The target was a DUF3828 domain-containing protein from Achromobacter, and the binder was a helical minibinder of 73 residues.

Target sequence: MKRLLPLVFSLLAWPAHAACPAPAEWARTFQQAHADFHVAPDRYEPSLFTPAFDAALRREWNYAQGEVGHLDYDPWLGAQDGEIGGKPVFETESETRGTAIVAMRYPFVLEPGGPRTPQVVHLVLKREASQCWRLDDFITPLGDSLQRLYAAREDTPQEHKPTSPPAADTHAR

Starting binder: MKEFSAQEVFNMSEEELAQYTQEELEARVEARLKRVAKAAGNQSESAVSRKLRFARKYIRRQFRELRRRRAAR

Folding the sequences together gives this model.
């Protein structure tokens, strides 16, 4: 009978539940649990977002009224269709007091069995004082900042995706 | 049953779109999403749900624009 060994359980409990994970782990968990953040206001968790990004999301939903709004493609994919064709890799590219940028890299596949193309998403995370990370911005594979996109004024709703032939200057999308 | 991607629905002409109801197009897009996800080994229910939610936004927009264009004639 080894009553002294049960103490191992108490030593492990608190580190496994640390208040704030590293930025890359936070982003990985966010992608796994909240990938639908941009299309699921009914499942929305405001505590995951900075006040600025929360306001941007709500502005977009009010603008779009249940239809497609300024964001007219899947922000994770940079396209209307396709798949994440393998396990995403999350890497913290920078971390300076209170701000972290995490790259999510993955192979993009438009159709099963088709070419695999490297793609990247950047998550901009912020934390204040003793709080944990919150998503402050999302940079799509097309280089679009969701904060900037959702702040755009439009006289008409987005009718279609711009299909400009000169793809060299598509960073605004 | 013919299946559609979201982009195929987005690119439908007015005549093509008018051949379907909104509910019918949603079902055809969902069928493709599920089949493609299974074939790709991406069996996460949340990933299919996310893509379907987004595709529905396109379909709503397309039918609103169809009604608007026909009312302008």
């Amino acid at each position: 009978m080894k009553r002294l060994l049960p103490l191992v359980f108490s030593l492990l409990a608190w580190p496994a539940h640390a208040a704030c994970p590293a930025p890359a782990e936070w982003a990985r968990t966010f992608q796994q649990a909240h990938a639908d953040f941009h299309v699921a206001p009914d499942r929305y968790e405001p505590s995951l977002f900075t006040p600025a990004f929360d306001a941007a999301l709500r502005r977009e939903w009010n603008y779009a009224q249940g239809e497609v709004g300024h964001l007219d493609y899947d922000p994770w994919l940079g396209a209307q269709d396709g798949e994440i064709g393998g396990k995403p890799v999350f890497e913290t590219e920078s971390e300076t007091r209170g701000t972290a940028i995490v790259a999510m890299r993955y192979p993009f596949v438009l159709e099963p069995g088709g070419p695999r193309t490297p793609q990247v998403v950047h998550l901009v995370l912020k934390r204040e004082a003793s709080q944990c990370w919150r998503l402050d911005d999302f940079i799509t594979p097309l280089g679009d900042s969701l904060q900037r996109l959702y702040a755009a004024r439009e006289d008409t709703p987005q009718e279609h995706k711009p299909t400009s032939p000169p793809a060299a200057d598509t960073h605004a999308r | 049953m013919k299946e559609f991607s979201a982009q195929e629905v987005f690119n439908m002409s007015e005549e093509e779109l008018a051949q379907y109801t909104q509910e019918e197009l949603e079902a055809r897009v969902e069928a493709r999403l599920k089949r493609v996800a299974k074939a790709a080994g991406n069996q996460s229910e949340s990933a299919v749900s996310r893509k379907l939610r987004f595709a529905r936004k396109y379909i709503r927009r397309q039918f609103r624009e169809l009604r608007r264009r026909r009312a302008a004639r």

The site was acidic and lay mostly in loops, around target residues 31–43, 66–74 and 80–87, with V39, V68 and Y73 offering some hydrophobic surface. The binder's fourth helix made most of the contacts. Every structure and outcome here was computed, with nothing measured in a lab. Each trial changed the working design, meaning the best-ranked binder up to that point, and all swaps were in the binder.

## Trial 1: position 5

The first swap was S to H at position 5, a loop serine hydrogen-bonded to target D81. Built in, it made the binder a far looser predicted partner. The variant could not be placed reliably on the target, so the cause stayed unclear.

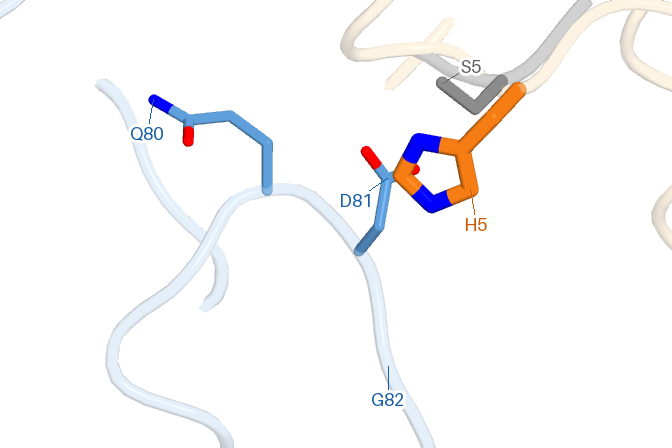
S to H at position 5, overlaid on the earlier pose, with the old side chain gray, the new one orange and target Q80, D81 and G82 blue. In every panel, a dashed line is a polar contact in that particular model; the discussion ignores those that don't recur across predictions.

## Trial 2: position 53

R to M at position 53 replaced a helix 4 arginine that lay against target V39 and A40 and formed a salt bridge with D42. This binder was predicted to engage about as tightly as the working design and was set aside. Methionine kept the nonpolar contacts and reached target D36, perhaps offsetting the lost charge pair.

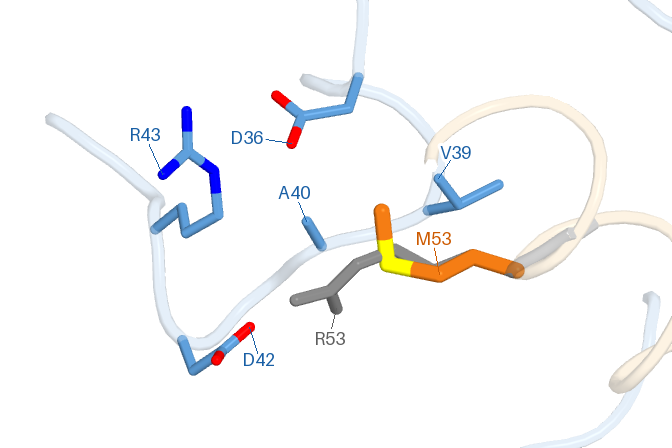
R to M at position 53, with target D36, V39, A40 and D42.

## Trial 3: position 57

K to R at position 57 altered a helix 4 lysine that rested on target V39, E67 and V68, its backbone hydrogen-bonded to that of V68. Computationally, the variant bound far less favorably, so lysine stayed. No dependable arrangement emerged. Since the charge was preserved, arginine's broader tip may have been the problem.

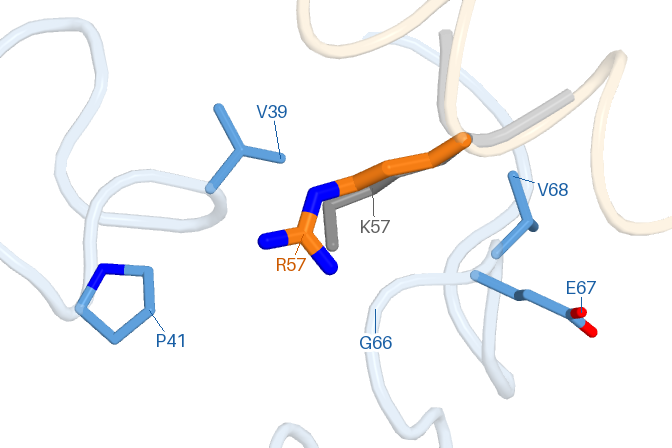
K to R at position 57, with target V39, E67 and V68.

## Trial 4: position 42

N to I at position 42 took out a loop asparagine hydrogen-bonded to target E83. The variant was expected to bind far less avidly and was dropped. Its placement was uncertain, though isoleucine's inability to form that side-chain bond is a plausible cause.

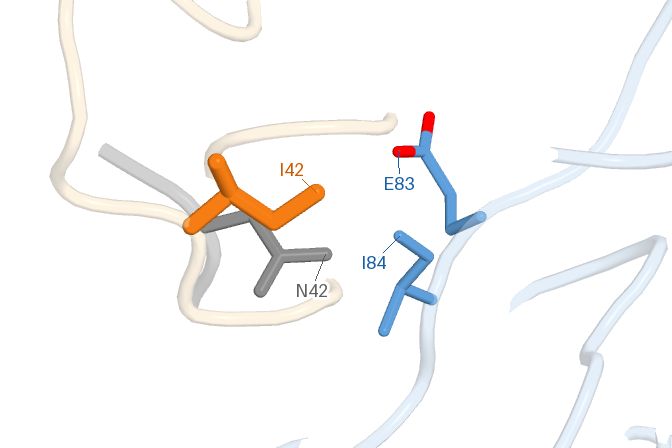
N to I at position 42, beside target E83 and I84.

## Trial 5: position 64

Next came R to L at position 64, where the helix 4 arginine lay along target E67 in a salt bridge. Predicted binding was greatly diminished, and arginine stayed. There was no trustworthy complex to inspect, but the charge pair probably helped hold this part of the helix down.

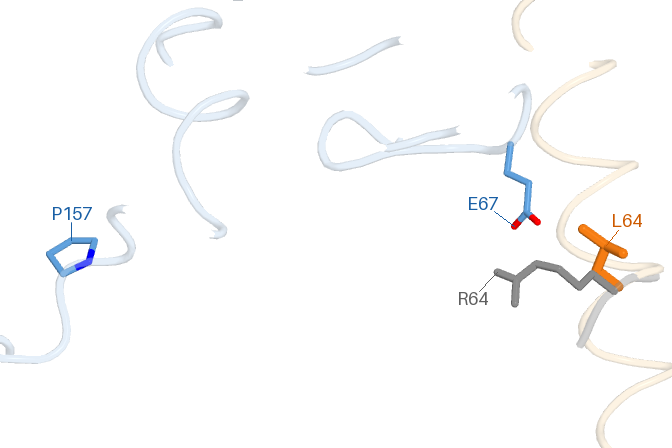
R to L at position 64, near target E67 and P157.

## Trial 6: positions 6 and 33

A to R at position 6, in helix 1, came with L to I at position 33, in helix 3. The alanine's backbone hydrogen-bonded to target D81, while the leucine had no lasting target contact. The pair was predicted to enhance affinity, and both swaps entered the working design.

Arginine lay against target Q80 and hydrogen-bonded to its backbone, whereas isoleucine found no regular partner. The binder shifted: its A40 met target E83, its N42 bonded to the backbone of target I84, and its S5 lost the bond to target D81. The contacts point toward arginine, but neither swap was tested alone.

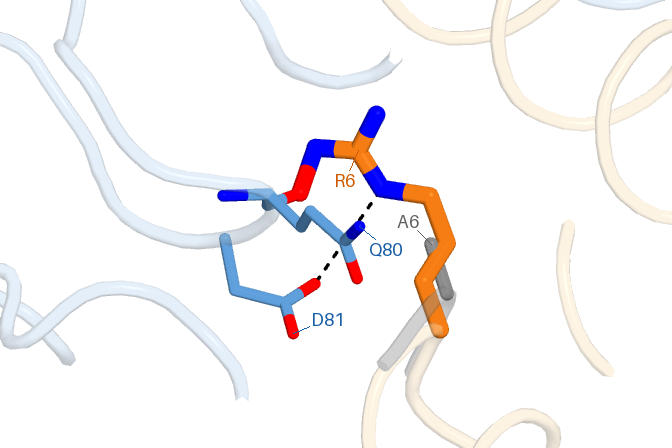
A to R at position 6, with target Q80 and D81.

## Trial 7: position 50

R to G at position 50 removed a helix 4 side chain that contacted target A35, D36, H38 and W76 and formed a salt bridge with D74. The result was a tighter predicted partner, which became the working design.

Glycine only grazed target D36 and V39, but binder S44 and S46 gained hydrogen bonds to the backbones of target Q32 and H34, respectively. Binder N42 lost its bonds to target E83 and I84, and binder K51 its bond to target G82. Glycine usually costs helix stability, but shedding the bulk probably let the start of helix 4 settle closer.

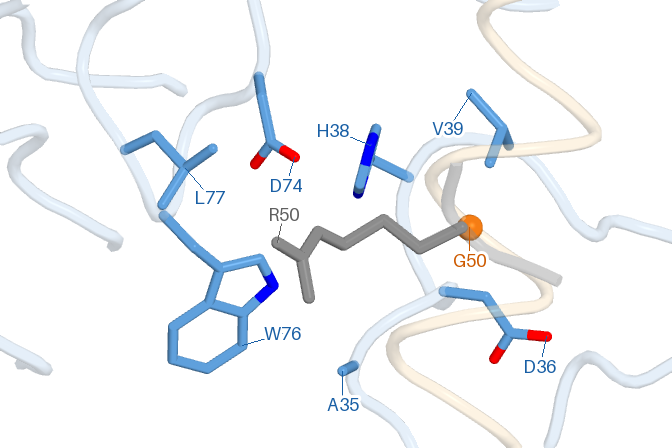
R to G at position 50, with target A35, D36, D74 and W76.

## Trial 8: position 10

F to L at position 10 trimmed a helix 1 residue that touched P165 in the target's tail. The modelled binder engaged about as tightly as the working design, which stood. Leucine made no persistent contact, while binder K51 regained its bond to the backbone of target G82. The ring's contact seemed dispensable.

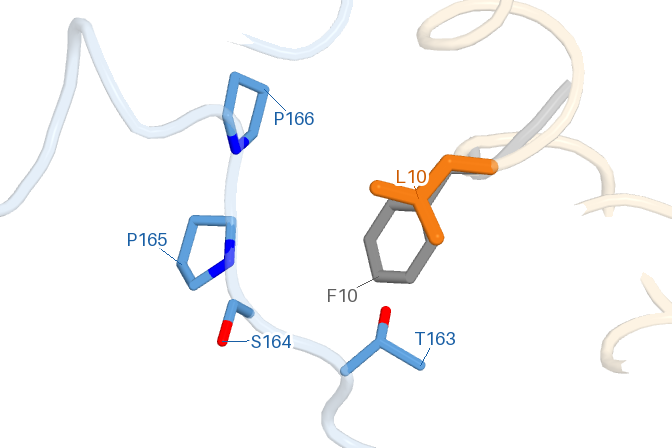
F to L at position 10, near target S164, P165 and P166.

## Trial 9: positions 10 and 36

F to Q at position 10 was paired with V to G at position 36. The phenylalanine had touched target P165, and the helix 3 valine target E83 and P112. Computationally, the variant bound comparably, and neither swap was kept. Glutamine hydrogen-bonded to target Q80, glycine merely brushed E83, and the backbone of binder A37 bonded to that glutamate. Gains and losses may have cancelled.

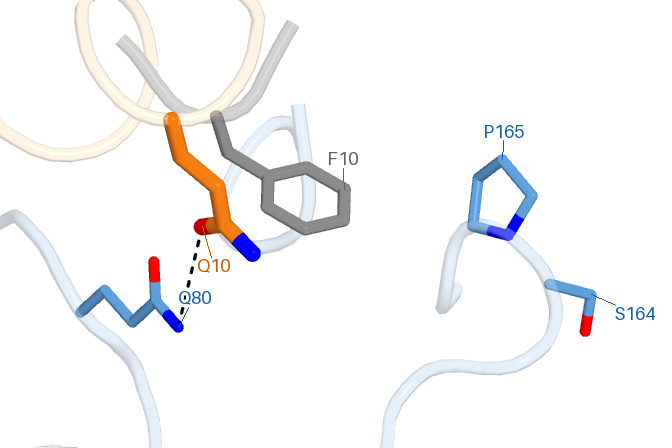
F to Q at position 10, with target Q80, S164 and P165.

## Trial 10: positions 5 and 37

S to K at position 5 accompanied A to H at position 37, in helix 3. The old residues had only skimmed target D81 and E83, respectively. This binder was expected to bind far less avidly and was discarded.

Lysine found no stable partner, and histidine hydrogen-bonded to target E83. The binder moved, and although its R32 paired with target D81, its R6 and Q7 lost their backbone bonds to that residue. That loss may explain the drop, but neither swap could be blamed alone.

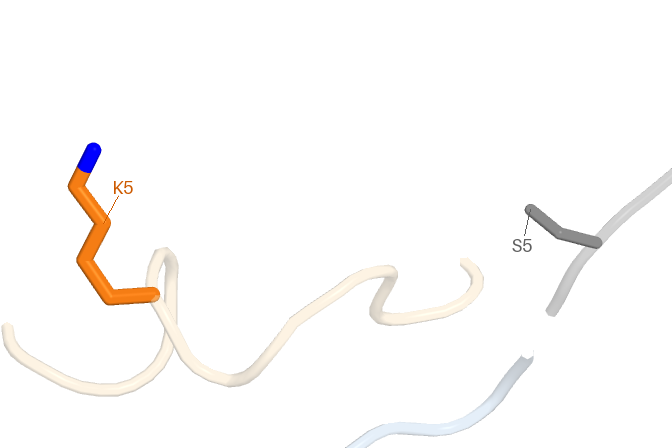
S to K at position 5, with the old binder overlaid on the new pose and no target residue near enough to draw.

## Trial 11: position 44

Here the swap was S to Y at position 44, a loop serine that touched target Q32 and bonded to its backbone. Predicted binding was essentially unaffected, and serine stayed. Tyrosine also touched and hydrogen-bonded to Q32, while binder S46 lost its bond to target H34. The loop apparently had room for a ring without profiting from it.

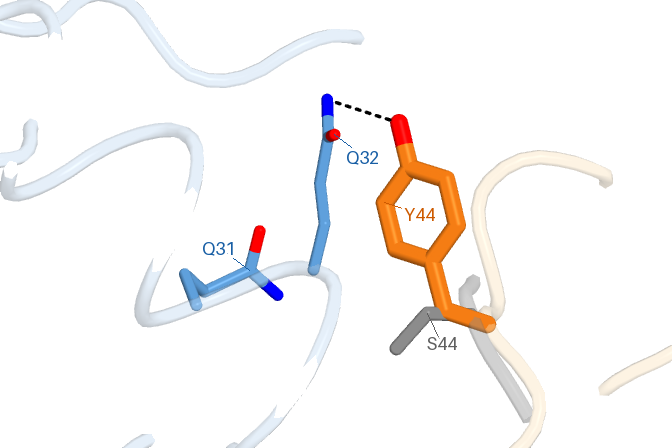
S to Y at position 44, beside target Q31 and Q32.

## Trial 12: position 5

S to H at position 5 returned, with the serine now only lightly touching target D81. It was predicted to be affinity-neutral and was not kept. Histidine hydrogen-bonded to target D81 and E111, but packing was lost elsewhere, including binder F54 against target V39. The contrast with trial 1 suggests that the intervening swaps had made this position more forgiving.

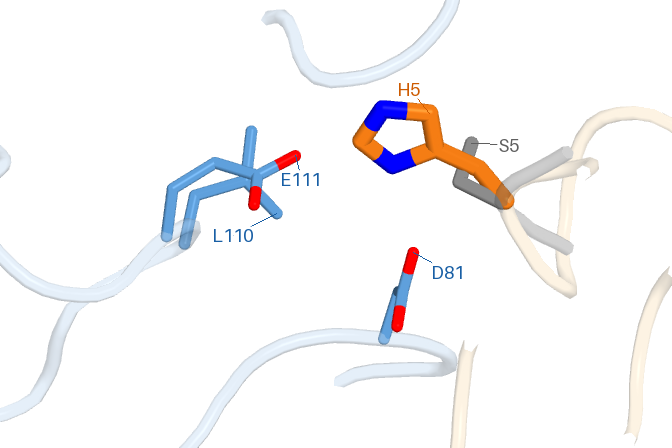
S to H at position 5, with target D81, L110 and E111.

## Trial 13: position 10

F to W at position 10 enlarged the ring that rested on target P165. In the prediction this left an essentially unchanged partner, and the working design stood. Tryptophan lay on target P162 instead, suggesting that exchanging one tail proline for another offered little.

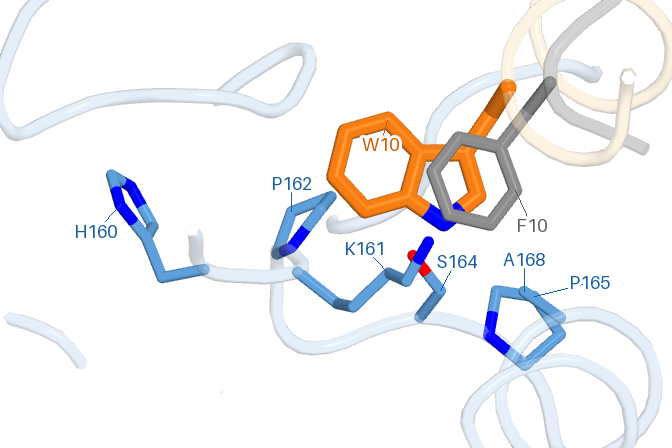
F to W at position 10, near target P162 and P165.

## Trial 14: position 6

R to Y at position 6 replaced the arginine that lay against and hydrogen-bonded to target Q80, its backbone bonded to D81. The variant was predicted to engage about as tightly, so arginine stayed. Tyrosine lost the hydrogen bonds to Q80 but kept the packing and the D81 bond, which may be what mattered here.

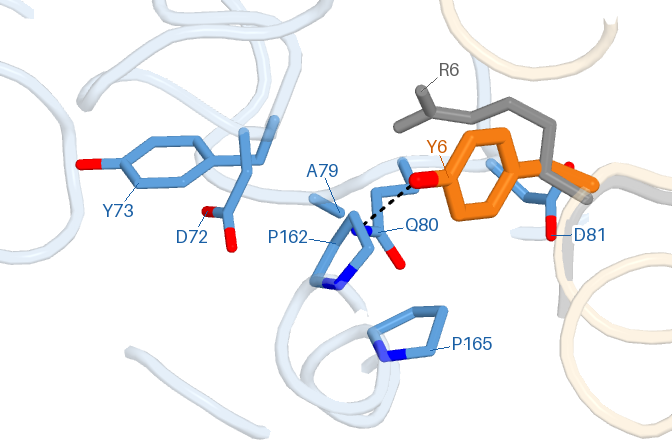
R to Y at position 6, with target Y73, Q80 and D81.

## Trial 15: position 10

F to R at position 10 put a charge in place of the ring on target P165. Computationally, this binder bound more favorably and became the working design. Arginine made only glancing contact with target Q80. Binder K51 regained its bond to target G82, but that had also happened in the neutral trials 8, 9 and 13. The contacts therefore did not explain the gain, though longer-range attraction to the acidic site might.

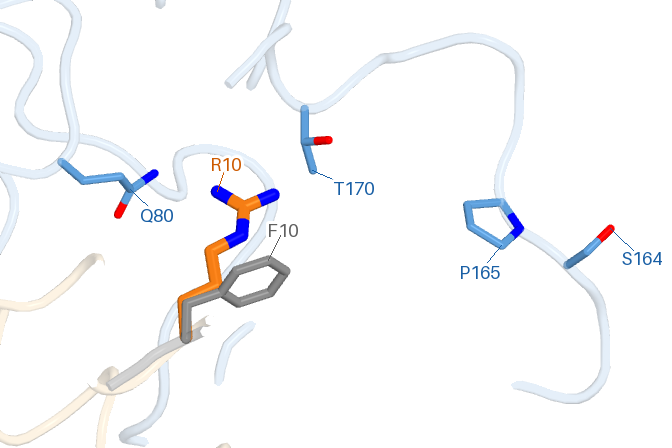
F to R at position 10, with target Q80, S164 and P165.

## Trial 16: position 46

S to K at position 46 replaced a helix 4 serine nestled against target A33, H34 and A35 and bonded to the backbones of Q32, H34 and A35. The swap was predicted to reduce affinity and was rejected. Lysine lost those bonds and lay against target A33, D36 and the like-charged R43, while binder S49 and R53 lost their bonds to target D36. Both length and charge probably counted against it.

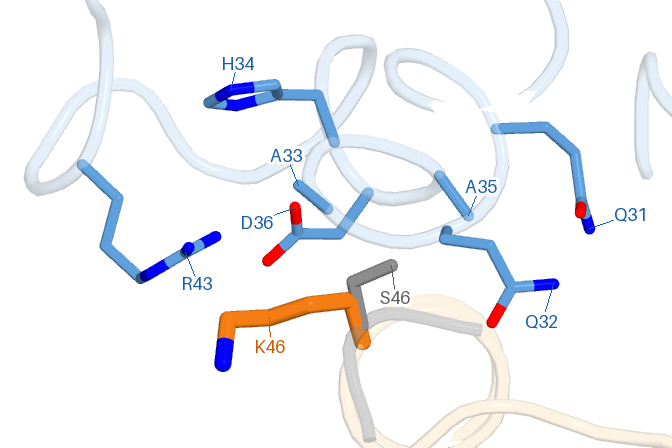
S to K at position 46, with target Q32, H34, D36 and R43.

## The best design and what the target favored

The best design came from trial 15 and ranked far above the start in the predictions. It carried A to R at position 6, F to R at position 10, L to I at position 33 and R to G at position 50.

Final binder: MKEFSRQEVRNMSEEELAQYTQEELEARVEARIKRVAKAAGNQSESAVSGKLRFARKYIRRQFRELRRRRAAR

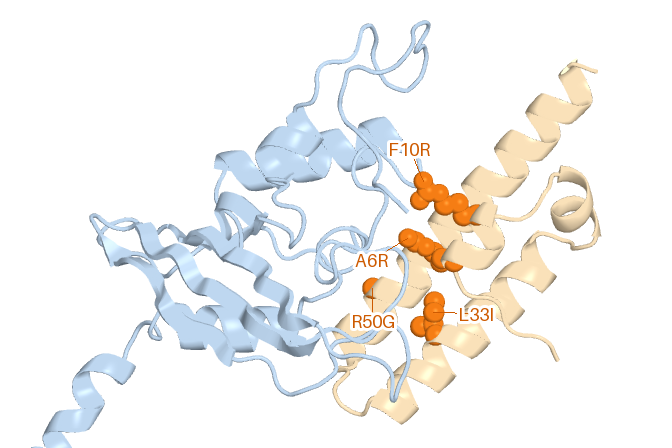
The final complex, with the target pale blue, the binder pale orange and side chains that differ from the start as orange spheres.

Helix 4 carried most of this confidently modelled interface. The binder's aromatic F54 and Y58 covered the patch around target V68, and its K51 paired with target E83, though none of the three was varied. Near target E67, the predictions favored lysine over arginine at binder position 57 and arginine over leucine at 64, while 53 accepted either arginine or methionine. Toward the start of that helix they favored small residues, glycine at 50 and serine at 46, apparently allowing close hydrogen bonding to the target backbone.

In helix 1, the predictions favored keeping the backbone of positions 6 and 7 on target D81, with a large side chain at 6 against target Q80 and arginine rather than a hydrophobic residue at 10. They argued against lysine at 46, against lysine at 5 combined with histidine at 37 and, at least in the starting design, against isoleucine at 42 or histidine at 5.